A surface that mixes hydrocarbon side chains with exposed peptide groups poses a double problem: a binder must cover the first closely without depriving the second of hydrogen bonds. The target here, a cyclic nucleotide-binding domain-containing protein from Eubacteriales, offered such a surface where a helix lay beside several strands. The binder was a nanobody of 115 residues. All structures and binding outcomes were computed, and no affinity measurement stands behind them.

Target sequence: MIELPSQLYALGKPKVFSKGTHIYHTQQAVTQCYYIISGIVKVYIDHRNGKRSALDFFNGGDWLGEISIFIHEDTIKENQVLEEVHCLEFDLNMLQEYCNSSSNISFYFATYMANKLLDRSYRMSEYMNYSLAEKLAQFIIRYEKNGIYSISHTDASEYLNVSYRHVLYIIKKFCDQGILKKEKHYRITDYTQLEEYVDCHGSSE

Starting nanobody: QVQLVESGGALVQPGGSLRLSCAASGFTSPIILIRWYRQAPGKEREWVAGMIVVLNNISYEDSVKGRFTISRDDARNTVYLQMNSLKPEDTAVYYCNVFSSDEYWGQGTQVTVSS

Co-folded model of the target and the binder:
């Protein structure tokens, strides 16, 4: 994990966003950036055909609005808080000024954005080359916390661009195979078998 | 009723050491972020050190790095700032700042470094 620069530590204003709310409202210019300390934010697009695609889920260590530091964004993608977010709030103009005057802050954001781009490139490759079972297995591994997978089937289907029914079918398959156990959420009960779905197409880089 | 009480501020000679404490009470939500600030007479409050608890991430302002150490005693719900090799420019009122469900400040403790 890349450590937050001390200058940003000092200047960040604590803020809390409740579950179900939006951090950015659509059609508004970005004037604030957020560094997430804890919680989960879903970023998504609503398509004209009524389908929804989740682009990413952001949690501790992730930023919102950081692209606007470097380039103008005409539209902010939809976002929704899935778990209560604690974050540090920053004025966009202030961050732009620090990036122009401090190479370590600019390098921090460049590194963060490069890692984010690389991760999205791997996810696109997975979408093109893997079965739904393999993609869901990868998604579960990525977003579990301490052996608990708590993402809703709706949110998973939006991320994977498949129907709710298909996600439900694969989840039931994983439960039948002893990979997952349904509790309040899903507990991973066989990590080895879950990882075999990922590893059968070779290691990701 | 959330309370933060700083203690341990004192008069000390250059090169000396002090340990500041910040005792937290009345919190019903987990503590997320802990920061120490200081304010010298006639100056603006400045950040000194911070800890993001859930990420176990600790950072220091450049002028105190290597001399100050932030730490935490979960059992006592207390945060510490160990201050070594103290200099006259460290003279200030030191404030504990805690973020949980909201942001809270202590009342401050005076540190004076003078020969």
């Amino acid at each position: 994990m890349i450590e937050l620069p001390s200058q940003l530590y000092a200047l960040g204003k604590p803020k809390v966003f409740s579950k179900g709310t939006h951090i950015y409202h659509t059609q508004q210019a970005v004037t604030q950036c957020y560094y997430i300390i804890s919680g989960i934010v879903k970023v998504y697009i609503d398509h004209r055909n009524g389908k929804r695609s989740a682009l990413d889920f952001f949690n501790g260590g992730d930023w919102l609005g950081e692209i606007s530091i470097f380039i103008h964004e005409d539209t902010i993608k939809e976002n929704q808080v899935l778990e209560e977010v604690h974050c540090l709030e920053f004025d966009l103009n202030m961050l732009q000024e620090y990036c122009n005057s401090s190479s370590n802050i600019s390098f921090y954001f460049a590194t963060y954005m490069a890692n984010k781009l690389l991760d999205r490139s791997y996810r696109m490759s997975e979408y093109m080359n893997y079965s739904l079972a393999e993609k869901l297995a990868q998604f579960i591994i990525r977003y579990e916390k301490n052996g608990i997978y708590s993402i809703s089937h709706t949110d998973a289907s939006e991320y994977l661009n498949v129907s709710y029914r298909h996600v439900l079918y694969i989840i039931k398959k994983f439960c039948d195979q002893g990979i997952l156990k349904k509790e309040k959420h899903y507990r991973i009960t066989d990590y080895t078998q879950l990882e075999e779905y990922v590893d059968c197409h070779g290691s990701s880089e | 009723q959330v309370q933060l009480v700083e203690s341990g501020g004192a008069l000390v000679q250059p090169g000396g050491s002090l340990r500041l404490s910040c005792a937290a009470s009345g919190f019903t939500s987990p503590i997320i972020l802990i920061r120490w600030y200081r304010q010298a007479p006639g100056k603006e409050r400045e950040w000194v050190a911070g800890m993001i608890v859930v990420l176990n991430n600790i950072s220091y302002e450049d002028s105190v790095k290597g001399r100050f150490t932030i730490s935490r005693d979960d059992a006592r719900n207390t945060v510490y700032l160990q201050m070594n090799s103290l200099k006259p420019e460290d003279t200030a009122v030191y404030y504990c700042n805690v973020f949980s469900s909201d942001e809270y400040w202590g009342q401050g403790t005076q540190v004076t470094v003078s020969s």

Residues are numbered sequentially along each chain, without an antibody numbering scheme. In the starting model, the nanobody's Leu33, Trp47, Ile52 and Ser59 gathered around Tyr9 on the target's helix, while its Arg35 hydrogen-bonded to the backbone of target Tyr9 and Gly12. Nanobody Ile32, Val54 and Phe99 lay against the strands. Each mutant was made from the working design, the best found up to that point, and compared with it.

According to the prediction, the Ser101Leu mutant bound far worse than the starting design. Ser101, in CDR3, had only grazed target Val16, and with leucine the complex could not be modelled reliably. So slight a contact did not explain the loss, although a larger side chain may have disturbed the loop. The serine was kept.

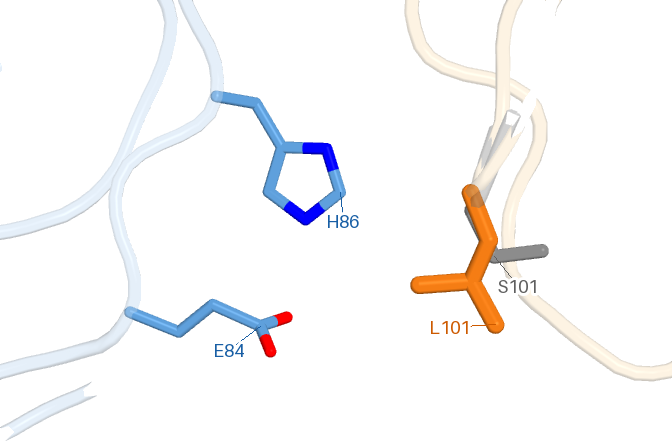
Ser101Leu near target Glu84 and His86, with the old side chain in gray, the new one in orange and target residues in blue. In every panel, a dashed line is a polar contact in that particular model; the description keeps to bonds found in a majority of the models.

Ile52Phe + Phe99Leu appeared strongly unfavorable to predicted binding and was discarded. Ile52, in CDR2, had rested on target Tyr9 and hydrogen-bonded to it through its own backbone. Phe99, in CDR3, had spanned target Pro14, Lys15, Val16, Ile37 and His86. No dependable binding geometry emerged for the mutant. Either crowding at 52 or reduced coverage at 99 could have been responsible.

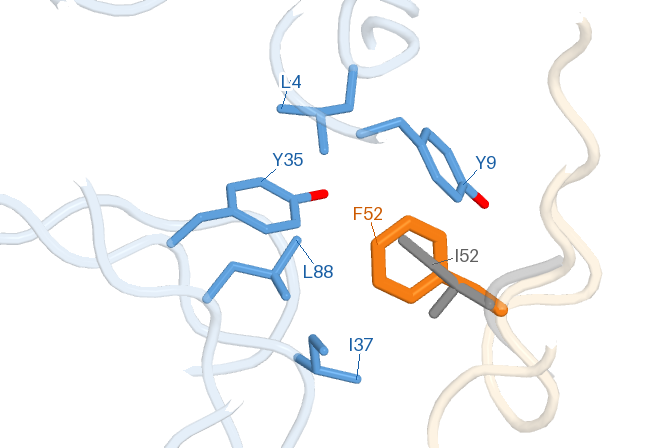
Ile52Phe, laid onto the earlier design's pose, with target Leu4, Tyr9, Tyr35, Ile37 and Leu88.

With Val54Pro included, the nanobody was expected to outbind the working design. Valine at this CDR2 position had touched target Ile37, and proline reached Ser38 as well. Nanobody Asn57 gained packing against target Tyr9, although Ile52 lost its backbone hydrogen bond there. Because proline restricts backbone rotation, it may have held the loop in a shape suited to the strand. This mutant became the working design.

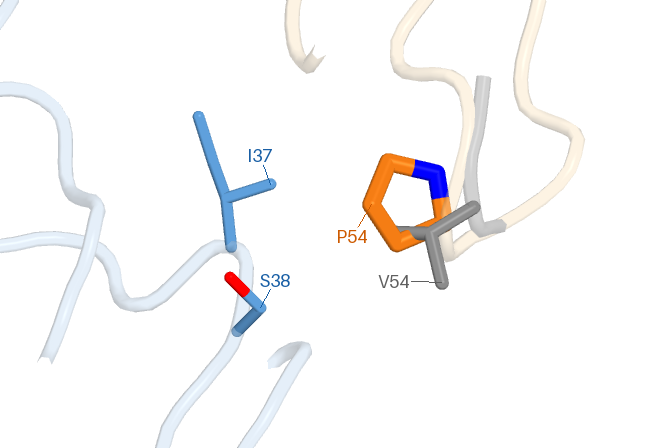
Val54Pro beside target Ile37 and Ser38.

Ile52Pro + Asn57Arg came out far behind in the calculation and was dropped. Pro52 still met target Tyr9 but lacked isoleucine's contact with Ile37, which nanobody Leu33 now touched. Asn57, also in CDR2, had packed against and hydrogen-bonded to target Tyr9. The longer arginine reached instead to target Met1 and Glu3, bonding to the Met1 backbone. These new contacts evidently did not offset the cost of the pair.

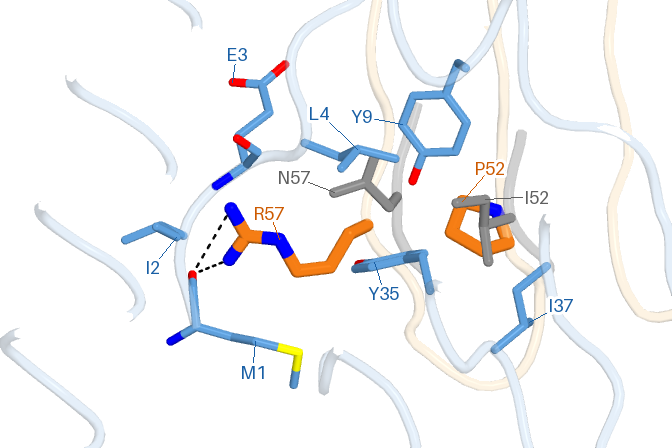
Ile52Pro + Asn57Arg with target Met1, Glu3, Tyr9, Ile37 and neighboring residues.

Ile52Pro alone was also predicted to bind far worse, so the arginine was not needed for a large loss. Proline again touched target Tyr9 without reaching Ile37, and nanobody Asn57 lost packing and a hydrogen bond to Tyr9. New contacts from nanobody Leu33 to target Leu88, and from Phe99 to Ile37, did not compensate. Proline was probably too short, or too restrictive, to bridge helix and strand, and isoleucine remained.

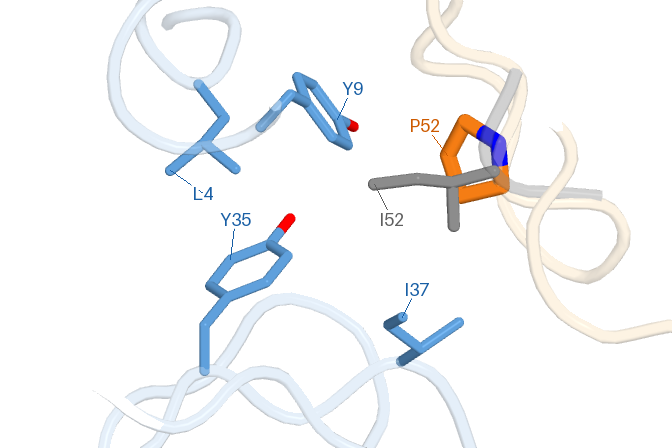
Ile52Pro among target Leu4, Tyr9, Tyr35 and Ile37.

Ile31Phe + Pro54Val proved highly unfavorable in the model and was set aside. Position 31, in CDR1, made no lasting target contact with either side chain. The restored valine only skimmed target Ile37 and Ser38, where proline had sat closely, though nanobody Leu33 gained contact with Tyr9. This agreed with the earlier preference for Pro54, but a contribution from Phe31 could not be excluded.

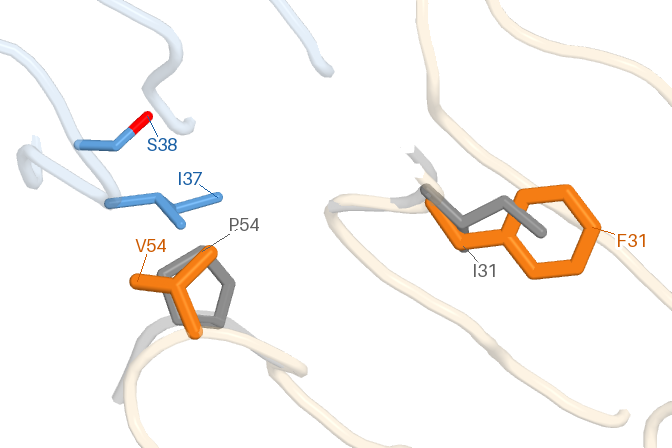
Ile31Phe + Pro54Val, with target Ile37 and Ser38.

Carrying Phe99Ile + Ser101Met, the nanobody was expected to fall far short of the working design. Phe99 had covered target Pro14, Lys15, Val16 and His86, whereas Ser101 had merely brushed Val16. The mutant could not be placed on the target with confidence and was rejected. Branched isoleucine may have been a poor substitute for a broad ring, but enlarging position 101 had already been costly by itself.

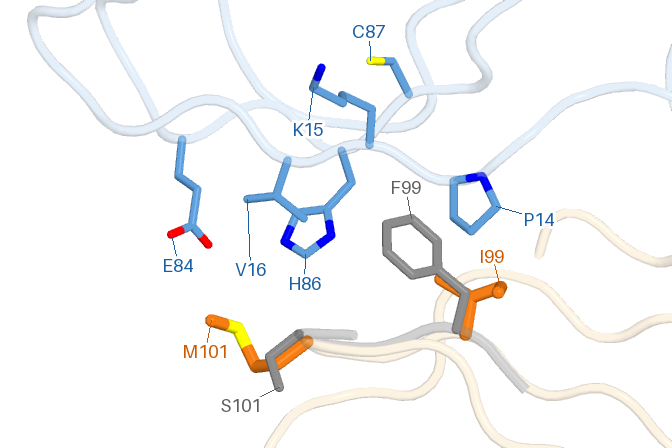
Phe99Ile + Ser101Met near target Pro14, Lys15, Val16, Glu84 and His86.

Met51Trp + Pro54Phe finished behind in the prediction and was not retained. At CDR2 position 51, tryptophan made as little contact with target Tyr9 as methionine had. Phe54 met the same Ile37 and Ser38 as proline, so the extra bulk found no new partner. Nanobody Leu33 gained target Tyr9 and Phe99 gained Ile37, but Asn57 lost its packing on Tyr9 and Phe99 lost Lys15. Either mutation might have caused this rearrangement.

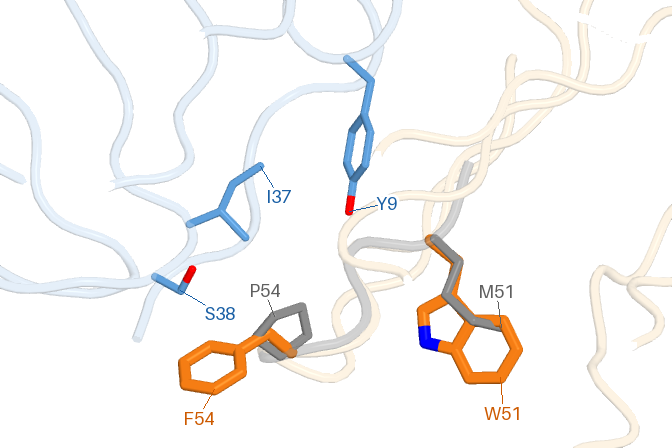
Met51Trp + Pro54Phe with target Tyr9, Ile37 and Ser38.

By the prediction, the Leu55Ile + Glu103Arg mutant bound far worse and was abandoned. In the working design, Leu55 of CDR2 lay against target Tyr35 and Gly60, and Glu103 of CDR3 against Pro14. The mutant gave no trustworthy complex. A charge reversal near target Lys15 was one possible cause, and the altered branching at 55 was another.

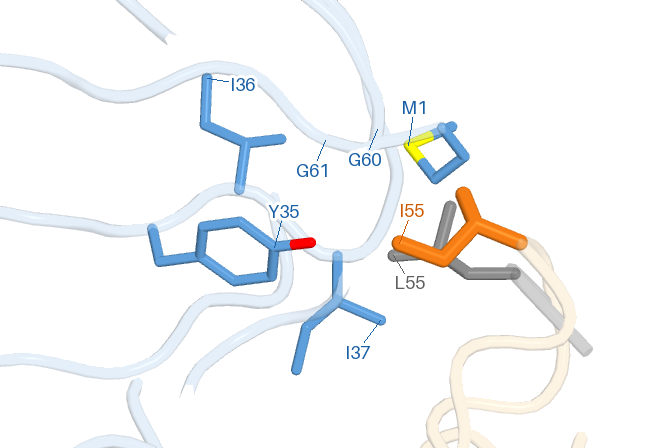
Leu55Ile with target Met1, Tyr35, Ile37, Gly60 and neighboring residues.

Ser100His seemed inconsequential for predicted binding, and the serine stayed. Both residues hydrogen-bonded to target His86 through their own backbone. A main-chain bond can survive a change of side chain, which probably explained the tolerance at this CDR3 position.

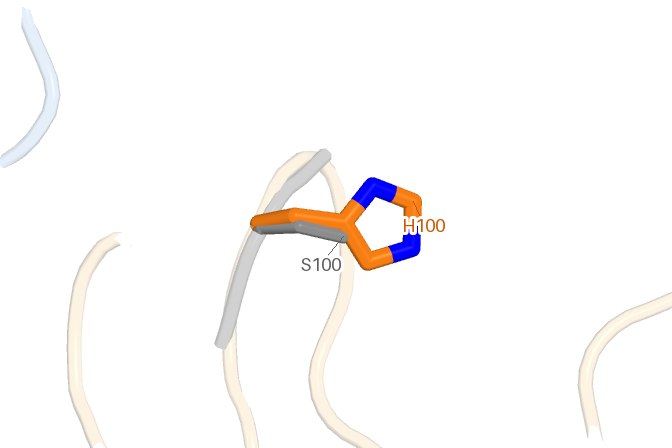
Ser100His, with no target residue close enough to be drawn.

With Leu55Ile alone, the nanobody was expected to underperform the working design. Isoleucine gave up target Tyr35 and Gly60 for Met1, and nanobody Asn57 ceased to pack on Tyr9. The two isomers are similarly hydrophobic, so the difference probably lay in shape, since isoleucine branches closer to the backbone. Leucine was kept. The milder loss here suggested that Glu103Arg had added to the damage in the earlier pair.

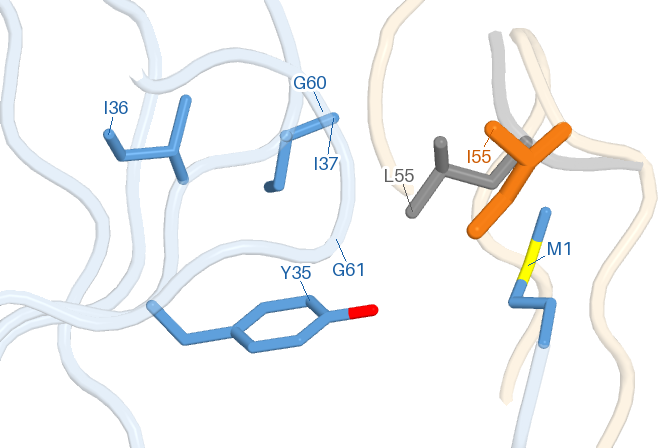
Leu55Ile beside target Met1, Tyr35, Gly60 and Gly61.

Arg35Ile fell far behind in the calculation and was rejected. Arg35, in CDR1, had lain against target Pro14 while hydrogen-bonding to the backbone of Tyr9 and Gly12. Arginine can donate hydrogen bonds to exposed carbonyl oxygens, which a hydrocarbon side chain cannot do. The absence of any reliable complex with isoleucine suggested that these bonds helped anchor the nanobody.

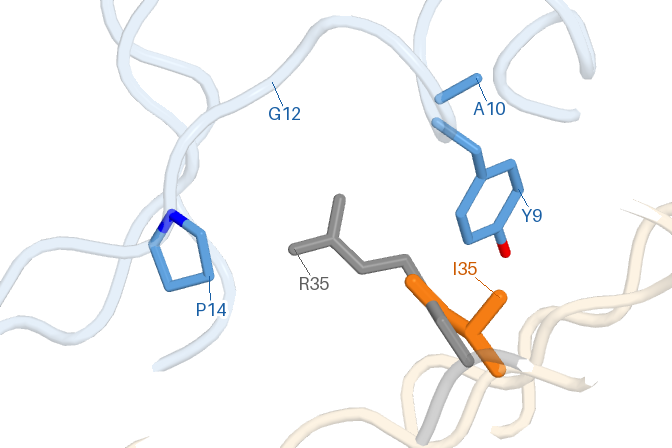
Arg35Ile with target Tyr9, Ala10, Gly12 and Pro14.

The Ser29Gly + Asn57Gln mutant was predicted to bind better and became the working design. Position 29, in CDR1, had no persistent target contact before or after. Glutamine, one methylene longer than asparagine, left target Tyr9 to pack against Glu3 and hydrogen-bond to the Leu4 backbone. Nanobody Ser59 also gained contact with target Ser6. The new hold on the target's N-terminal segment was a plausible source of the gain, but an effect of glycine on CDR1 remained possible.

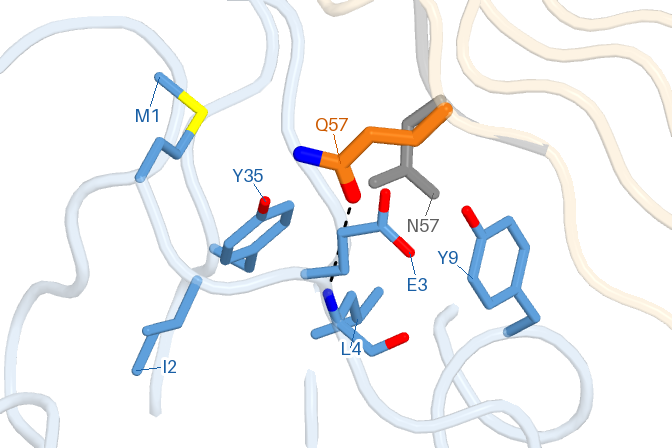
Asn57Gln with target Met1, Glu3, Leu4, Tyr9 and neighboring residues.

Ile52Pro + Ser100Leu appeared unfavorable to computed binding and was not adopted. Leu100 preserved the backbone hydrogen bond to target His86. Pro52 once more kept target Tyr9 and surrendered Ile37, which nanobody Leu33 picked up, while Gln57 lost its bond to target Leu4. Given the earlier results at both positions, proline was the likelier cause.

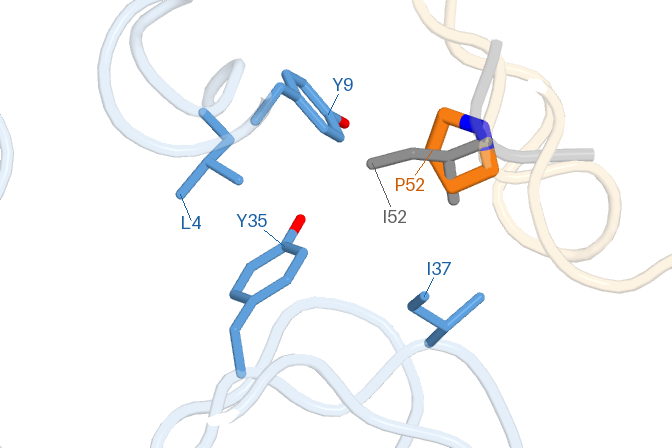
Ile52Pro with target Leu4, Tyr9, Tyr35 and Ile37.

With Ile31Phe + Ile52Leu, the nanobody was expected to outbind the working design, and both mutations were carried forward. Phe31 again formed no stable target contact. Leu52 retained target Tyr9 and Ile37 and added Leu4, while nanobody Leu33 gained Tyr9 and Phe99 gained Ile37. Leucine, which branches farther from the backbone, seemed to fit this hydrophobic cluster more fully, although its effect was not separated from that of Phe31.

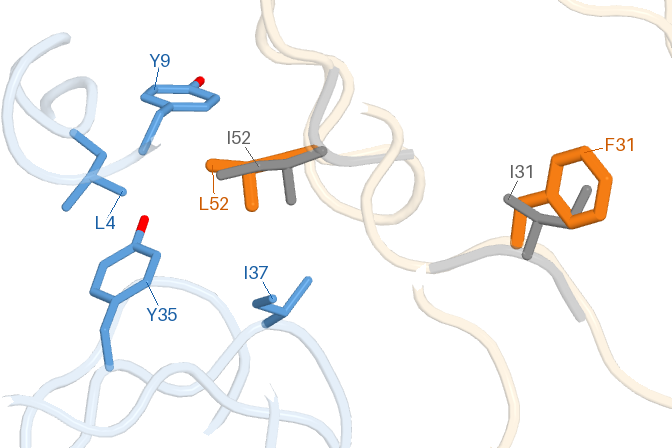
Ile31Phe + Ile52Leu, with target Leu4, Tyr9, Tyr35 and Ile37.

Leu55Asp + Ser101Pro came out far behind in the prediction and was discarded. Leu55 had by now covered target Met1, Tyr35 and Gly60, but aspartate scarcely reached Tyr35, and its charge was probably ill suited to this nonpolar patch. Pro101 traded a glancing contact with target Val16 for packing on His86, while its neighbor Ser100 lost the backbone bond to His86. Nanobody Pro54 also lost target Ser38, although Gln57 gained packing and a backbone bond to Tyr9. Both loops were affected, so the loss could not be assigned to one mutation.

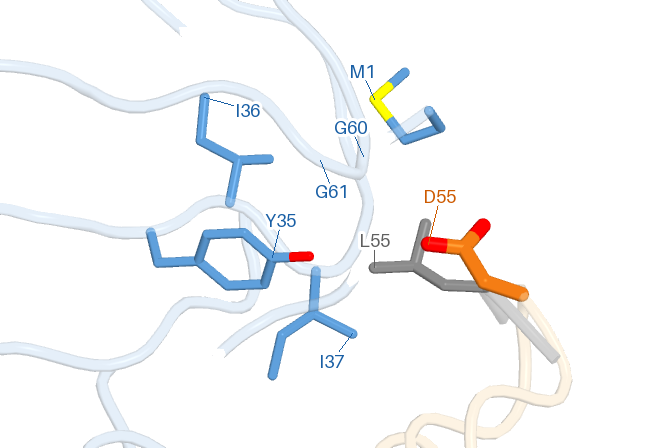
Leu55Asp near target Met1, Tyr35, Ile37 and Gly60.

According to the prediction, the Gly50Trp + Leu52Ile mutant bound worse, leaving the working design unchanged. Gly50, in CDR2, had hardly touched target Tyr9, whereas tryptophan packed against Tyr9, Ala10 and Leu88. However, Ile52 no longer reached target Leu4, nanobody Leu33 shifted from Tyr9 and Leu88 to Pro14 and Ile37, and Arg35 lost its bond to the Tyr9 backbone. Gln57 gained a hydrogen bond to Tyr9. The large ring may have made its contacts by displacing its neighbors, though the reversion at 52 could also have contributed.

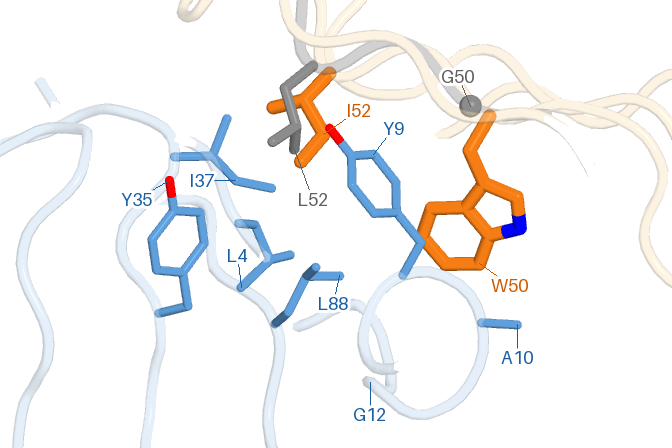
Gly50Trp + Leu52Ile with target Leu4, Tyr9, Ala10, Ile37, Leu88 and neighboring residues.

The best design overall therefore carried Ser29Gly + Ile31Phe + Ile52Leu + Val54Pro + Asn57Gln. It was predicted to bind far better than the starting nanobody, and its interface was modelled with confidence.

Final nanobody: QVQLVESGGALVQPGGSLRLSCAASGFTGPFILIRWYRQAPGKEREWVAGMLVPLNQISYEDSVKGRFTISRDDARNTVYLQMNSLKPEDTAVYYCNVFSSDEYWGQGTQVTVSS

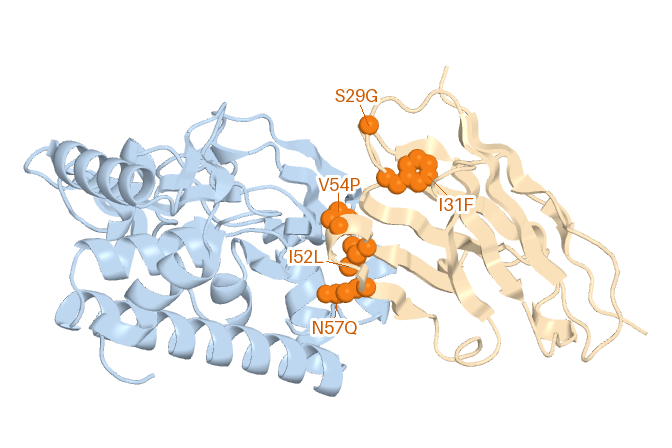
The whole final complex, with the target in pale blue, the nanobody in pale orange and the side chains that differ from the start as orange spheres.

For this target, the predictions favored well-fitted hydrophobic side chains around Tyr9 and Ile37, bordered by hydrogen bonds to the target's backbone. Nanobody Leu33, Trp47 and Ser59 lay against the helix, Ile32 and Phe99 covered the strands, and Leu52 joined target Leu4, Tyr9 and Ile37. The preferred CDR2 also had compact, rigid proline at 54 against target Ile37 and Ser38, and leucine at 55 against Met1, Tyr35 and Gly60. The polar contacts came from Arg35 to the backbone of target Tyr9 and Gly12, from Gln57 to that of Leu4, and from the main chain at 100 to His86, where the side chain seemed to matter little. Leu52, Gln57 and Phe99 were supported only by mutants with paired changes, and Gly29 and Phe31 had no demonstrated role.

The predictions argued most directly against proline at nanobody position 52, isoleucine at 35 or 55, and leucine in place of the small serine at 101. Less certainly, they disfavored large aromatic rings at 50, 51, 52 and 54, a negative charge at 55, a charge reversal at 103, and an aliphatic replacement for Phe99.